# Shaping a minibinder for a Leptospira weilii HEAT repeat protein

The starting design is a 65-residue minibinder with three helices, and it has no reliably predicted position on its target, a HEAT repeat protein from Leptospira weilii (possibly just one domain of it). All structures and outcomes here come from computation rather than experiment.

Target sequence: MAFFIKILVFLLRIWYRLYVFRKAFENLILYTRTNMSNASLRDQVARLATTDPEAAYERAKRIDAPWYRTQALSHVAKHMRPDAKSIKVLKESLQTAKSQDDPYAVCASSAWPIAVLIQRAQYKLAATEVKEAFSLSARIENRGSRAHALLFLPSPYPQIKRAFGIIRIKN

Starting binder: DENEKIITNLLKQAKKMKEEILKSGDEDTEDILELFKAELKFVLMNDVDGISSKKADEYTEKVFA

Predicted complex (target, then binder):
């Protein structure tokens, strides 16, 4: 319990600096991004999913980079009916995240499909995936990167969930 | 090209932010810088196409070397 409170206090103390840093780069990145980039393709999938999740799914499968494909698949599932097919897509998103060699990338990208599981009240699946990601975070050698990955993971503890939700909303 | 311009400007702003954190005199400066380094890695991976996790580490080390 004291360990999680320490993490929460540290994150709250530096949240403003992280927010300012991200806002400073936001306009530059958005203005210069091309329509053919993997980041742009992810965003196109997210928009298409709101009206045609089946077409969005087919497009998401063609994104090569697992960092962006994980996010795209989670966006597809977010807009599908909450049935077994949507859960299959979320599991595919999680598998895509786990294909990455960098444990930071696995933990950080897993937050997107886990958030959709929680939104859908799939709490047992979400808790399983959070526990796996948390265990994997021990392999992140750099303390800053490990703490940053934990910023994105949903937590079973209410106070930590709120802090993670605030940071994700701002992204 | 476009990616080179984006990366150059991002690293320039990151160096400015690093200098501001160092000037702050905060007793947690070392931990804040480590988390800021990780935030730079995230931004490179999430918003700059063609940047692998390994390449993002290389760029962030240029700022913090």
């Amino acid at each position: 319990m004291a360990f999680f409170i320490k993490i929460l206090v540290f994150l709250l103390r530096i949240w403003y600096r992280l927010y300012v840093f991200r806002k400073a780069f936001e306009n530059l990145i958005l203005y210069t991004r091309t329509n053919m980039s993997n980041a742009s393709l992810r965003d196109q999938v997210a928009r298409l999913a709101t009206t045609d999740p089946e077409a969005a799914y087919e497009r998401a499968k063609r994104i090569d980079a697992p960092w962006y494909r994980t996010q795209a698949l989670s966006h597809v599932a977010k807009h599908m009916r909450p049935d077994a097919k949507s859960i299959k897509v979320l599991k595919e998103s999680l598998q895509t995240a786990k294909s990455q060699d960098d444990p930071y990338a696995v933990c950080a990208s897993s937050a997107w499909p886990i958030a959709v599981l929680i939104q859908r009240a799939q709490y047992k699946l979400a808790a399983t995936e959070v526990k796996e990601a948390f265990s994997l975070s021990a392999r992140i050698e750099n303390r800053g990167s490990r703490a940053h990955a934990l910023l994105f993971l949903p937590s079973p503890y209410p106070q930590i969930k709120r802090a993670f939700g605030i940071i994700r909303i701002k992204n | 090209d476009e990616n080179e311009k984006i990366i150059t400007n991002l690293l320039k702003q990151a160096k400015k932010m690093k200098e501001e954190i160092l000037k702050s005199g905060d007793e947690d400066t070392e931990d804040i810088l480590e988390l800021f380094k990780a935030e730079l890695k995230f931004v490179l991976m999430n918003d700059v196409d063609g940047i692998s996790s390994k390449k993002a580490d290389e760029y962030t080390e240029k700022v913090f070397a």

Mutations are always in the binder. Each variant is built on, and compared with, the best design so far, called the reference.

## I32L/A38S/D49G

How does the I32L/A38S/D49G variant fare against the target?

It is predicted to fare about equally, so the starting design remains the reference. Two modest changes in helix 2 and a flexible glycine in the following loop leave the binder's placement uncertain.

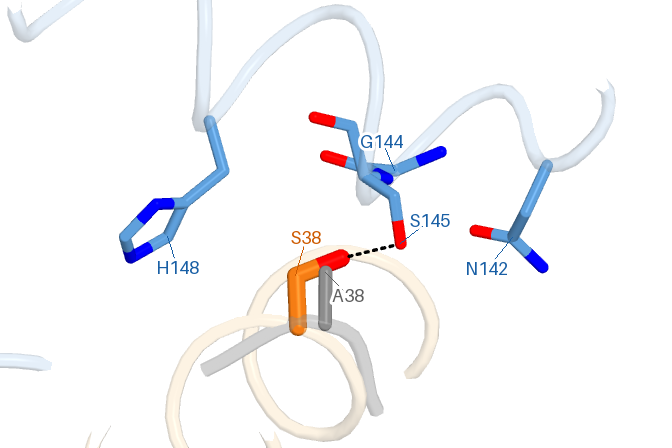
A38S near target N142, G144, S145 and H148, with the old side chain gray, the new one orange and target residues blue. Each close-up shows one of several predicted models, with close polar atoms joined by dashes; the description keeps to bonds found in a majority of the models.

## L35E/L40E

After L35E/L40E, does the binder attach better than before?

No, it is predicted to attach less well. Two helix 2 leucines become acids, which may cost hydrophobic packing, but neither design docks clearly enough to tell.

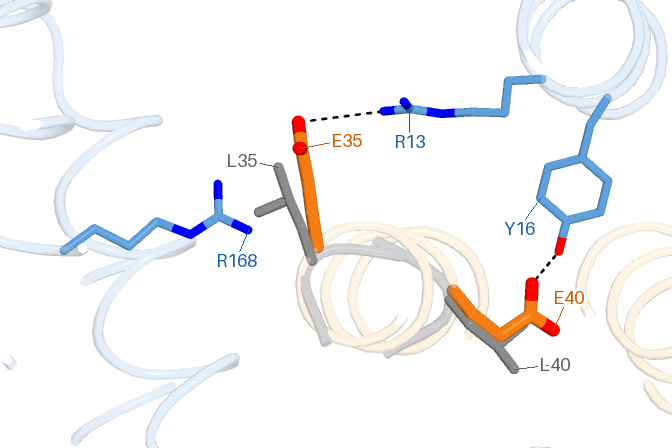
L35E/L40E with target R13, Y16 and R168, the old binder overlaid on the new pose.

## S24E/D47K

Does the S24E/D47K variant hold onto the target as well as before?

Yes, about as well in the model, and the reference is unchanged. Adding an acid to helix 1 and reversing a charge in helix 2 produce no dependable binding position.

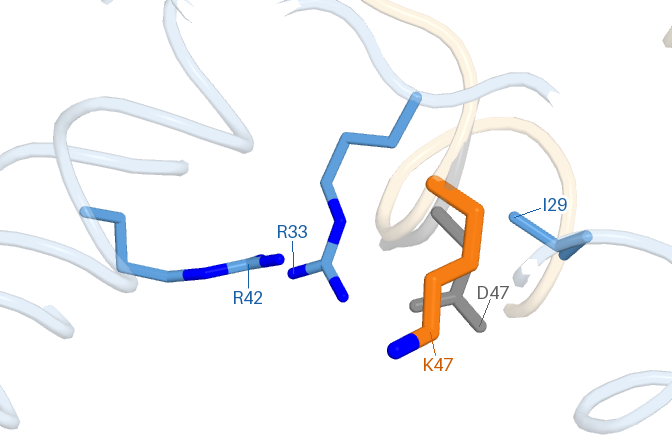
D47K with target I29, R33 and R42.

## I32Y/L35V/A38Q/E39N

How does I32Y/L35V/A38Q/E39N compare with the reference?

It is predicted to fare worse. Helix 2 gains bulk at 32 and 38, a shorter side chain at 35 and a neutral one at 39. With docking still unresolved, contacts cannot explain the decline.

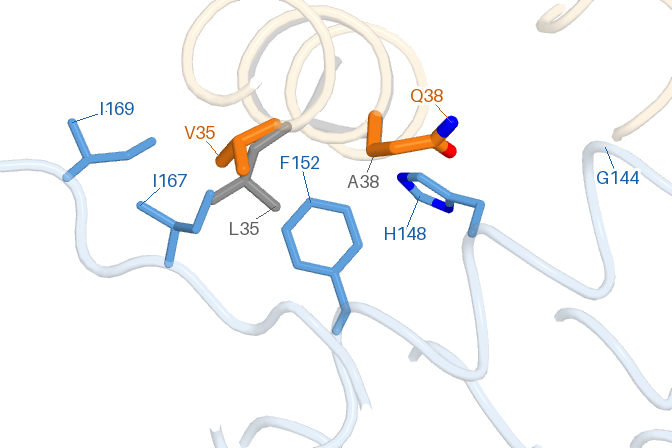
L35V/A38Q with target G144, H148, F152, I167 and I169, the old binder overlaid on the new pose.

## L10S/L40Q

Does L10S/L40Q improve attachment?

No, attachment is computed to be weaker. Leucines in helices 1 and 2 turn polar, which could loosen the fold or remove a binding surface; the placement is too uncertain to say.

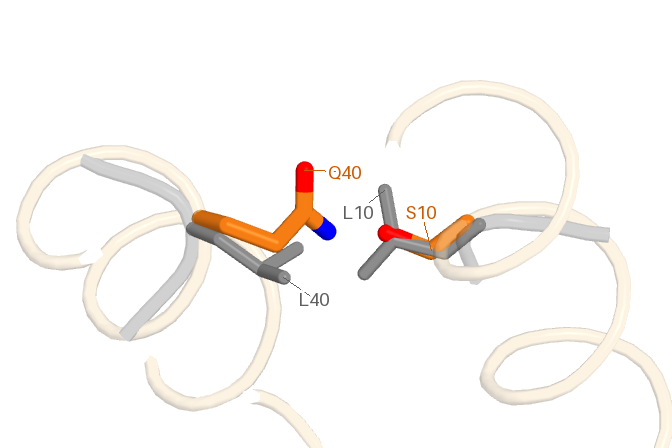
L10S/L40Q, the old binder overlaid on the new pose, with no target residue close enough to draw.

## L10I/E34V/E39G/F42H

Is the binder's hold preserved after L10I/E34V/E39G/F42H?

No, it is expected to hold on less well. Alongside a conservative swap in helix 1, helix 2 loses two acids and a phenylalanine. Again, there are no trustworthy contacts to compare.

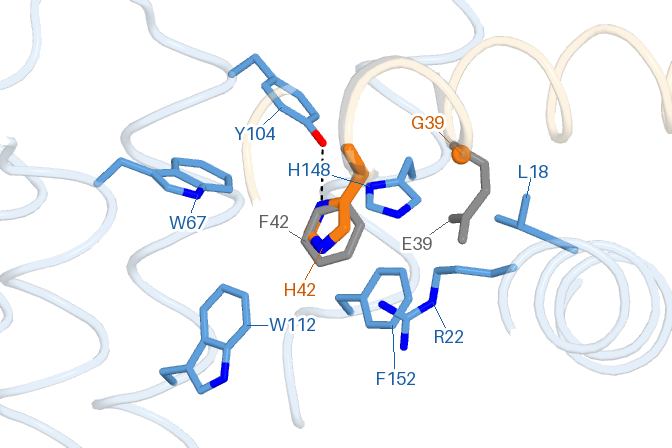
F42H/E39G with target L18, R22, W67, Y104, W112, H148 and F152.

## K41W/V43I/M45W/D49L

How does the binder fare with K41W/V43I/M45W/D49L?

It fares worse in the prediction. The end of helix 2 and the next loop become bulkier and more hydrophobic, yet the binder finds no definite place on the target.

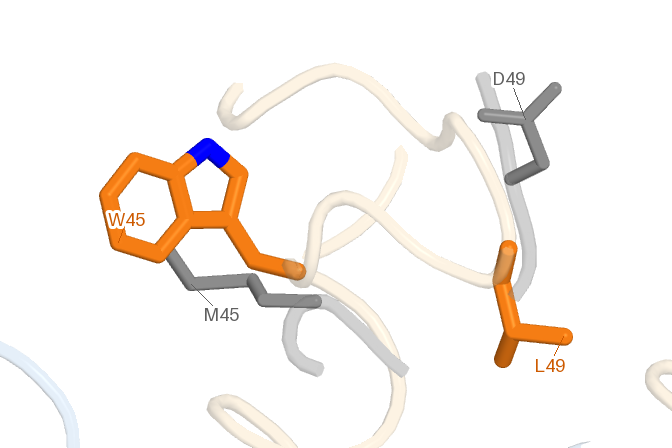
M45W/D49L, the old binder overlaid on the new pose, with no target residue close enough to draw.

## A38G/D47Q

After A38G/D47Q, does the binder attach more firmly?

Yes, it is predicted to attach far better, and this becomes the reference. The binder now docks convincingly. In helix 2, G38 grazes target Y104, G144, S145 and H148, while Q47 lies against target F25 and hydrogen bonds to target R33. Glycine may let the helix approach more closely than alanine, serine or glutamine would, but the two mutations share the credit.

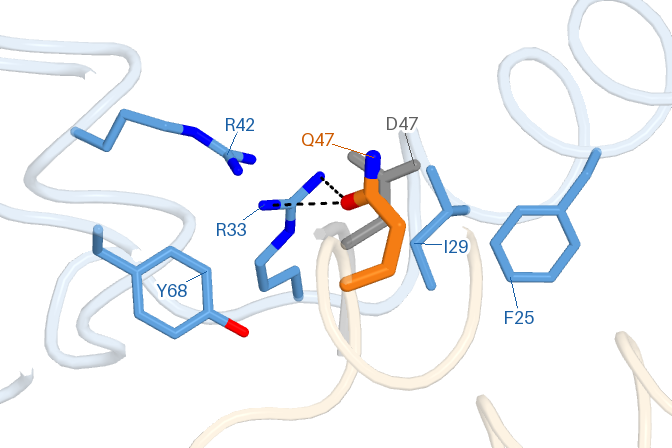
D47Q with target F25, I29, R33, R42 and Y68.

## K5I/S24E/E30D/I32M

Does the K5I/S24E/E30D/I32M variant hold on as well as the reference?

Yes, and better according to the model, so it takes over as the reference. In helix 1, I5 rests on target T32, which lysine only brushed, and E24 turns a faint contact with target R17 into salt bridges with both R13 and R17. In helix 2, M32 extends beyond target I14 to F10 and R13, while D30 gives up a marginal contact with target R143.

Binder E20 also pairs with target R17. The earlier variant containing S24E brought no gain, so that acid may help only once the binder is seated.

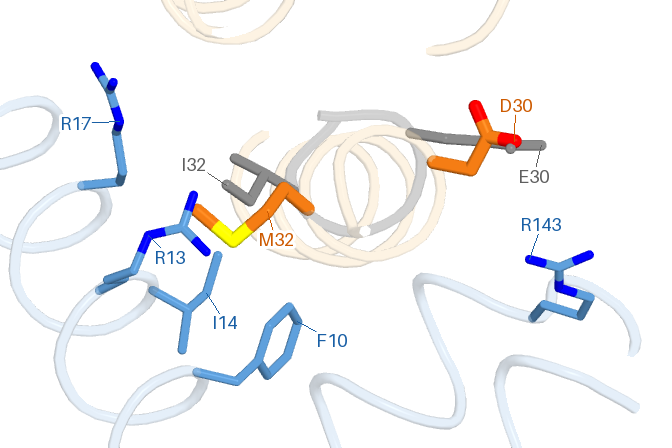
I32M/E30D with target F10, R13, I14, R17 and R143.

## D26A/E34L/Q47D/D49T

How does D26A/E34L/Q47D/D49T fare against the target?

It is predicted to fare far worse. In the first loop, A26 cannot keep the salt bridge to target R13. In helix 2, L34 loses the hydrogen bond to the target G144 backbone, and in the next loop T49 retains only part of the hydrogen bonding to target N38. D47 gains a salt bridge to target R33, which apparently does not compensate.

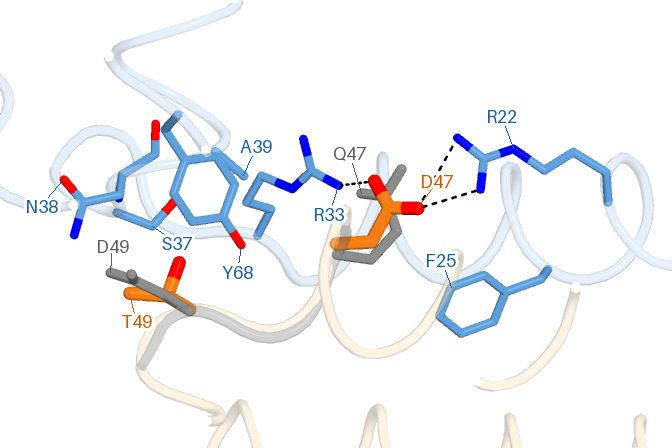
Q47D/D49T with target R22, F25, R33, S37, N38, A39 and Y68.

## E39K/K41R

Does the binder attach better with E39K/K41R?

No, it is predicted to attach far less well and no longer docks reliably. In the reference, helix 2 residue E39 lies against target L18 and F21, pairs with target R22 and hydrogen bonds to target H148, while K41 leans on target Y104. A positive lysine facing R22 is the likelier culprit, though K41R is not tested alone.

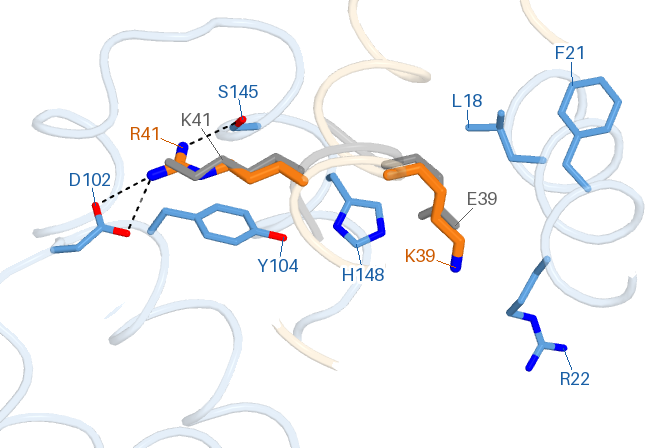
E39K/K41R with target L18, F21, R22, D102, Y104, S145 and H148.

## E20V/I21L/E61L

Does the E20V/I21L/E61L variant keep its hold?

No, its computed hold is far weaker. In helix 1, L21 meets target R17 much as isoleucine did, but V20 loses the salt bridge to it. In helix 3, L61 loses the hydrogen bond to target N142. Neither hydrophobic replacement for glutamate finds a lasting contact, which plausibly explains the drop.

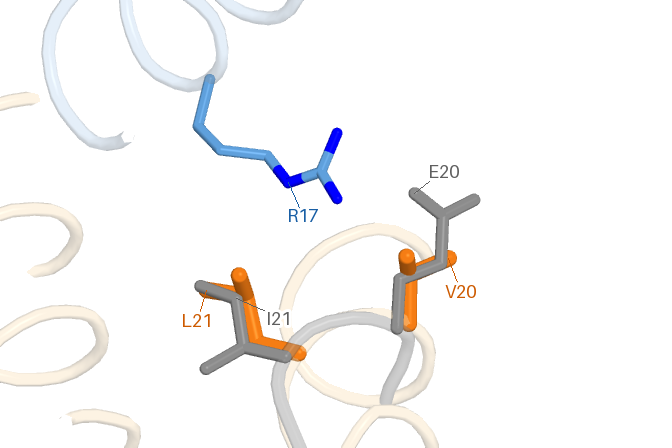
I21L/E20V with target R17.

## A14L/D26Y

How does A14L/D26Y compare with the reference?

It is expected to fare far worse. The small A14 in helix 1 sits against target F21, whereas leucine meets target F25 and L28 instead. Binder E2 loses its contacts with target T32, R33 and T34, suggesting that the helix shifts. Y26, in the loop, also trades the salt bridge with target R13 for a glancing touch.

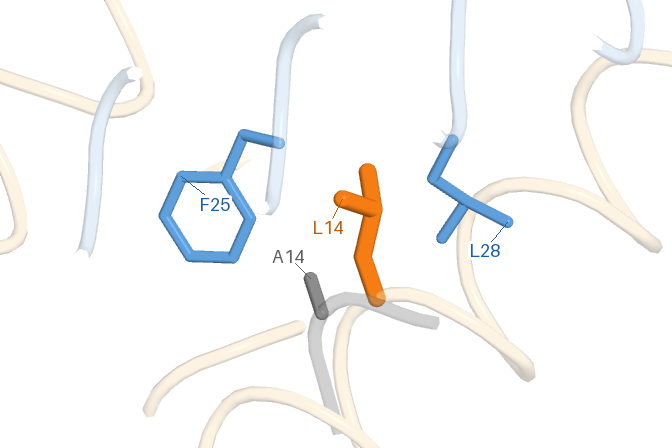
A14L with target F25 and L28, the old binder overlaid on the new pose.

## I6S/F36H

Is attachment stronger after I6S/F36H?

No, it is modelled as far weaker. S6 only skims target T32, where isoleucine fitted snugly, and binder E2 again lets go, so the start of helix 1 may be loosening. In helix 2, H36 keeps phenylalanine's contact with target F21 and adds R17 and L18, but wider contact does not rescue the variant.

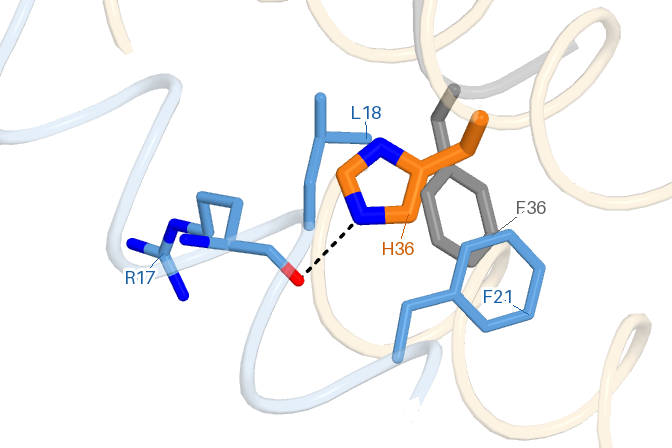
F36H with target R17, L18 and F21.

## E20D/E39D

Does the E20D/E39D variant hold on as well as before?

No, it is predicted to hold far less well, and its placement becomes uncertain. Both side chains keep their charge but lose one carbon. Reach therefore seems to matter, whether from binder position 20 to target R17, from position 39 to target R22 and H148, or both.

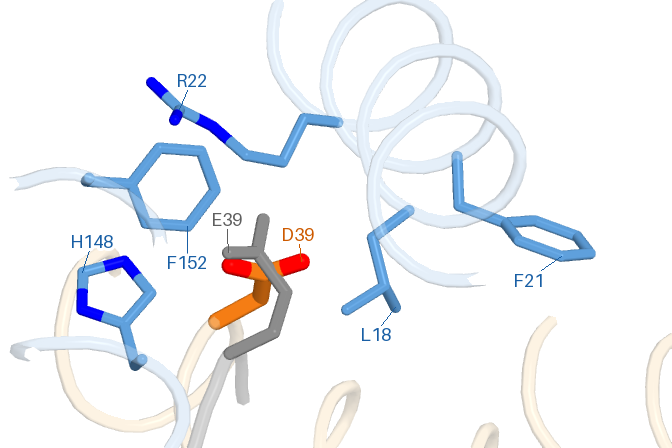
E39D with target L18, F21, R22, H148 and F152.

## L10V/A14H/D28V

How does the L10V/A14H/D28V variant fare?

It fares worse in the model. In helix 1, V10 loses target F25 and scarcely reaches F21, while H14 leaves target F21 and just grazes L18. In the loop, V28 gives up target F10 and the salt bridge to R13, and binder D26 loses its own bridge to that arginine. Weaker aromatic packing and lost charge pairing probably both contribute.

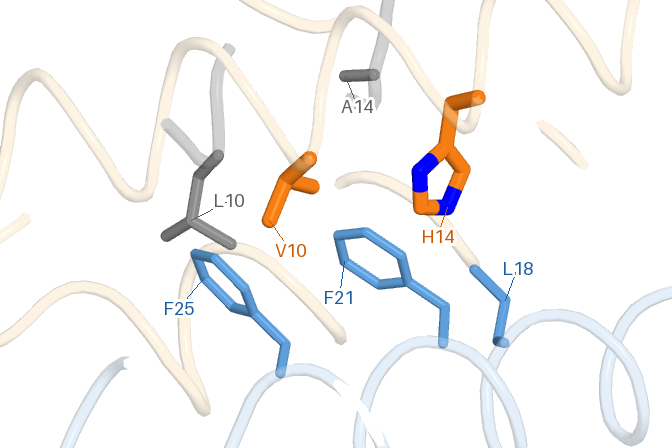
L10V/A14H with target L18, F21 and F25.

## N9F/A14I/E34L/Q47V

Does N9F/A14I/E34L/Q47V make the binder attach better?

No, it is expected to attach far less well. In helix 1, F9 adds target A24 to its contact with L28, and I14 still meets target F21, but binder I5 and I6 leave target T32. In helix 2, L34 and V47 still pack but cannot form side-chain hydrogen bonds to the target's G144 backbone and R33. Hydrophobic contact seems a poor substitute here.

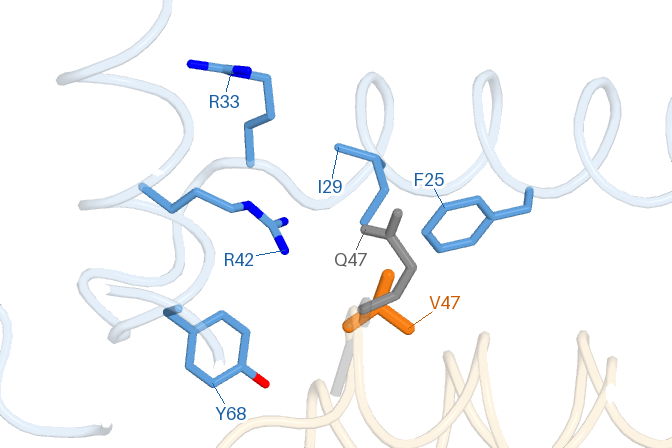
Q47V with target F25, I29, R33, R42 and Y68.

## Q13F/D31I/F42M/E61S

Does the binder still hold on as well with Q13F/D31I/F42M/E61S?

No, its predicted hold is weaker. F13 in helix 1 keeps target F25 but exchanges F21 for A24 and L28. In helix 2, I31 stays on target F10, while M42 keeps target W112 and H148, gains F152 and loses R22 and W67. In helix 3, S61 no longer bonds to target N142. Losing that bond or the aromatic ring at 42 could be responsible.

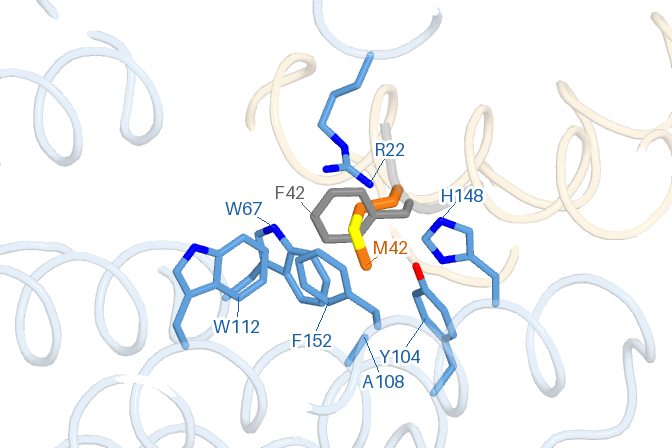
F42M with target R22, W67, Y104, A108, W112, H148 and F152.

## E27D/F36M/V43Q

How does the E27D/F36M/V43Q variant fare against the target?

It is predicted to fare better and becomes the reference. In helix 2, M36 moves from target F21 to R17 and L18, while the longer Q43 keeps target F21 and adds F25. Loop position 27 has no stable target contact before or after. The fit around the target's phenylalanines may improve, but H36 also reached R17 and L18 in a poorer variant, so those contacts alone are no explanation.

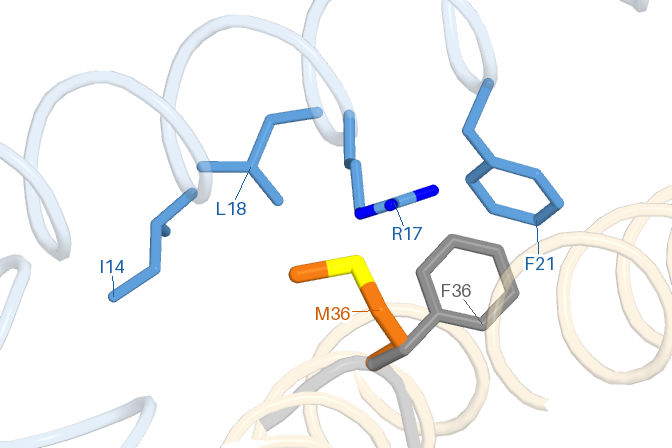
F36M with target I14, R17, L18 and F21.

## The resulting design

The best design overall carries K5I/S24E/E27D/E30D/I32M/F36M/A38G/V43Q/D47Q. It is predicted to bind far better than the start, with a well-defined interface.

Its sequence: DENEIIITNLLKQAKKMKEEILKEGDDDTDDMLELMKGELKFQLMNQVDGISSKKADEYTEKVFA

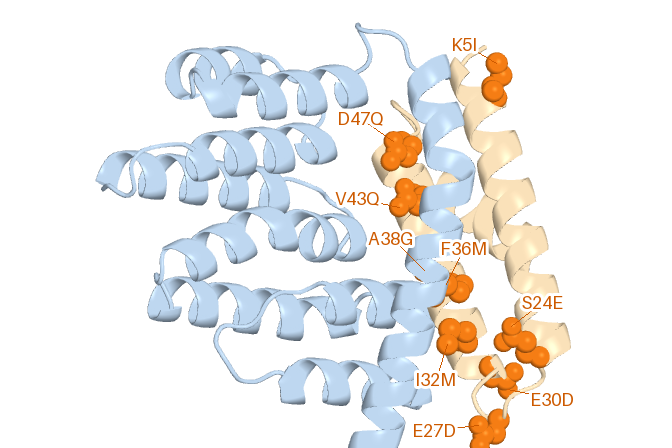
The final complex, with the target pale blue, the binder pale orange and side chains that differ from the start as orange spheres.

## What this target wants

The predictions favor two binder helices covering the target's hydrophobic stretch from F10 to T32. In helix 1, they favor isoleucines at 5 and 6 against target T32, leucine at 10 against target F25, and a small alanine at 14 against target F21. In helix 2, they favor flexible methionines at 32 and 36, glycine at 38 near target G144, glutamine at 43 across target F21 and F25, and phenylalanine at 42 against target W67, W112 and H148.

They also favor acids facing the target's arginines: binder E24, D26 and D28 around target R13 and R17, and a full-length glutamate at 39 for target R22 and H148. Hydrogen bonds complete the interface, from binder E2, E34, N46, Q47, D49 and E61 to target T34, G144, R42, R33, N38 and N142, respectively.

The predictions argue against enlarging position 14, shrinking 6 or 10, shortening or reversing the acid at 39, and trading polar anchors for hydrophobic side chains. Every variant changes several residues at once, so these preferences are inferences rather than isolated effects.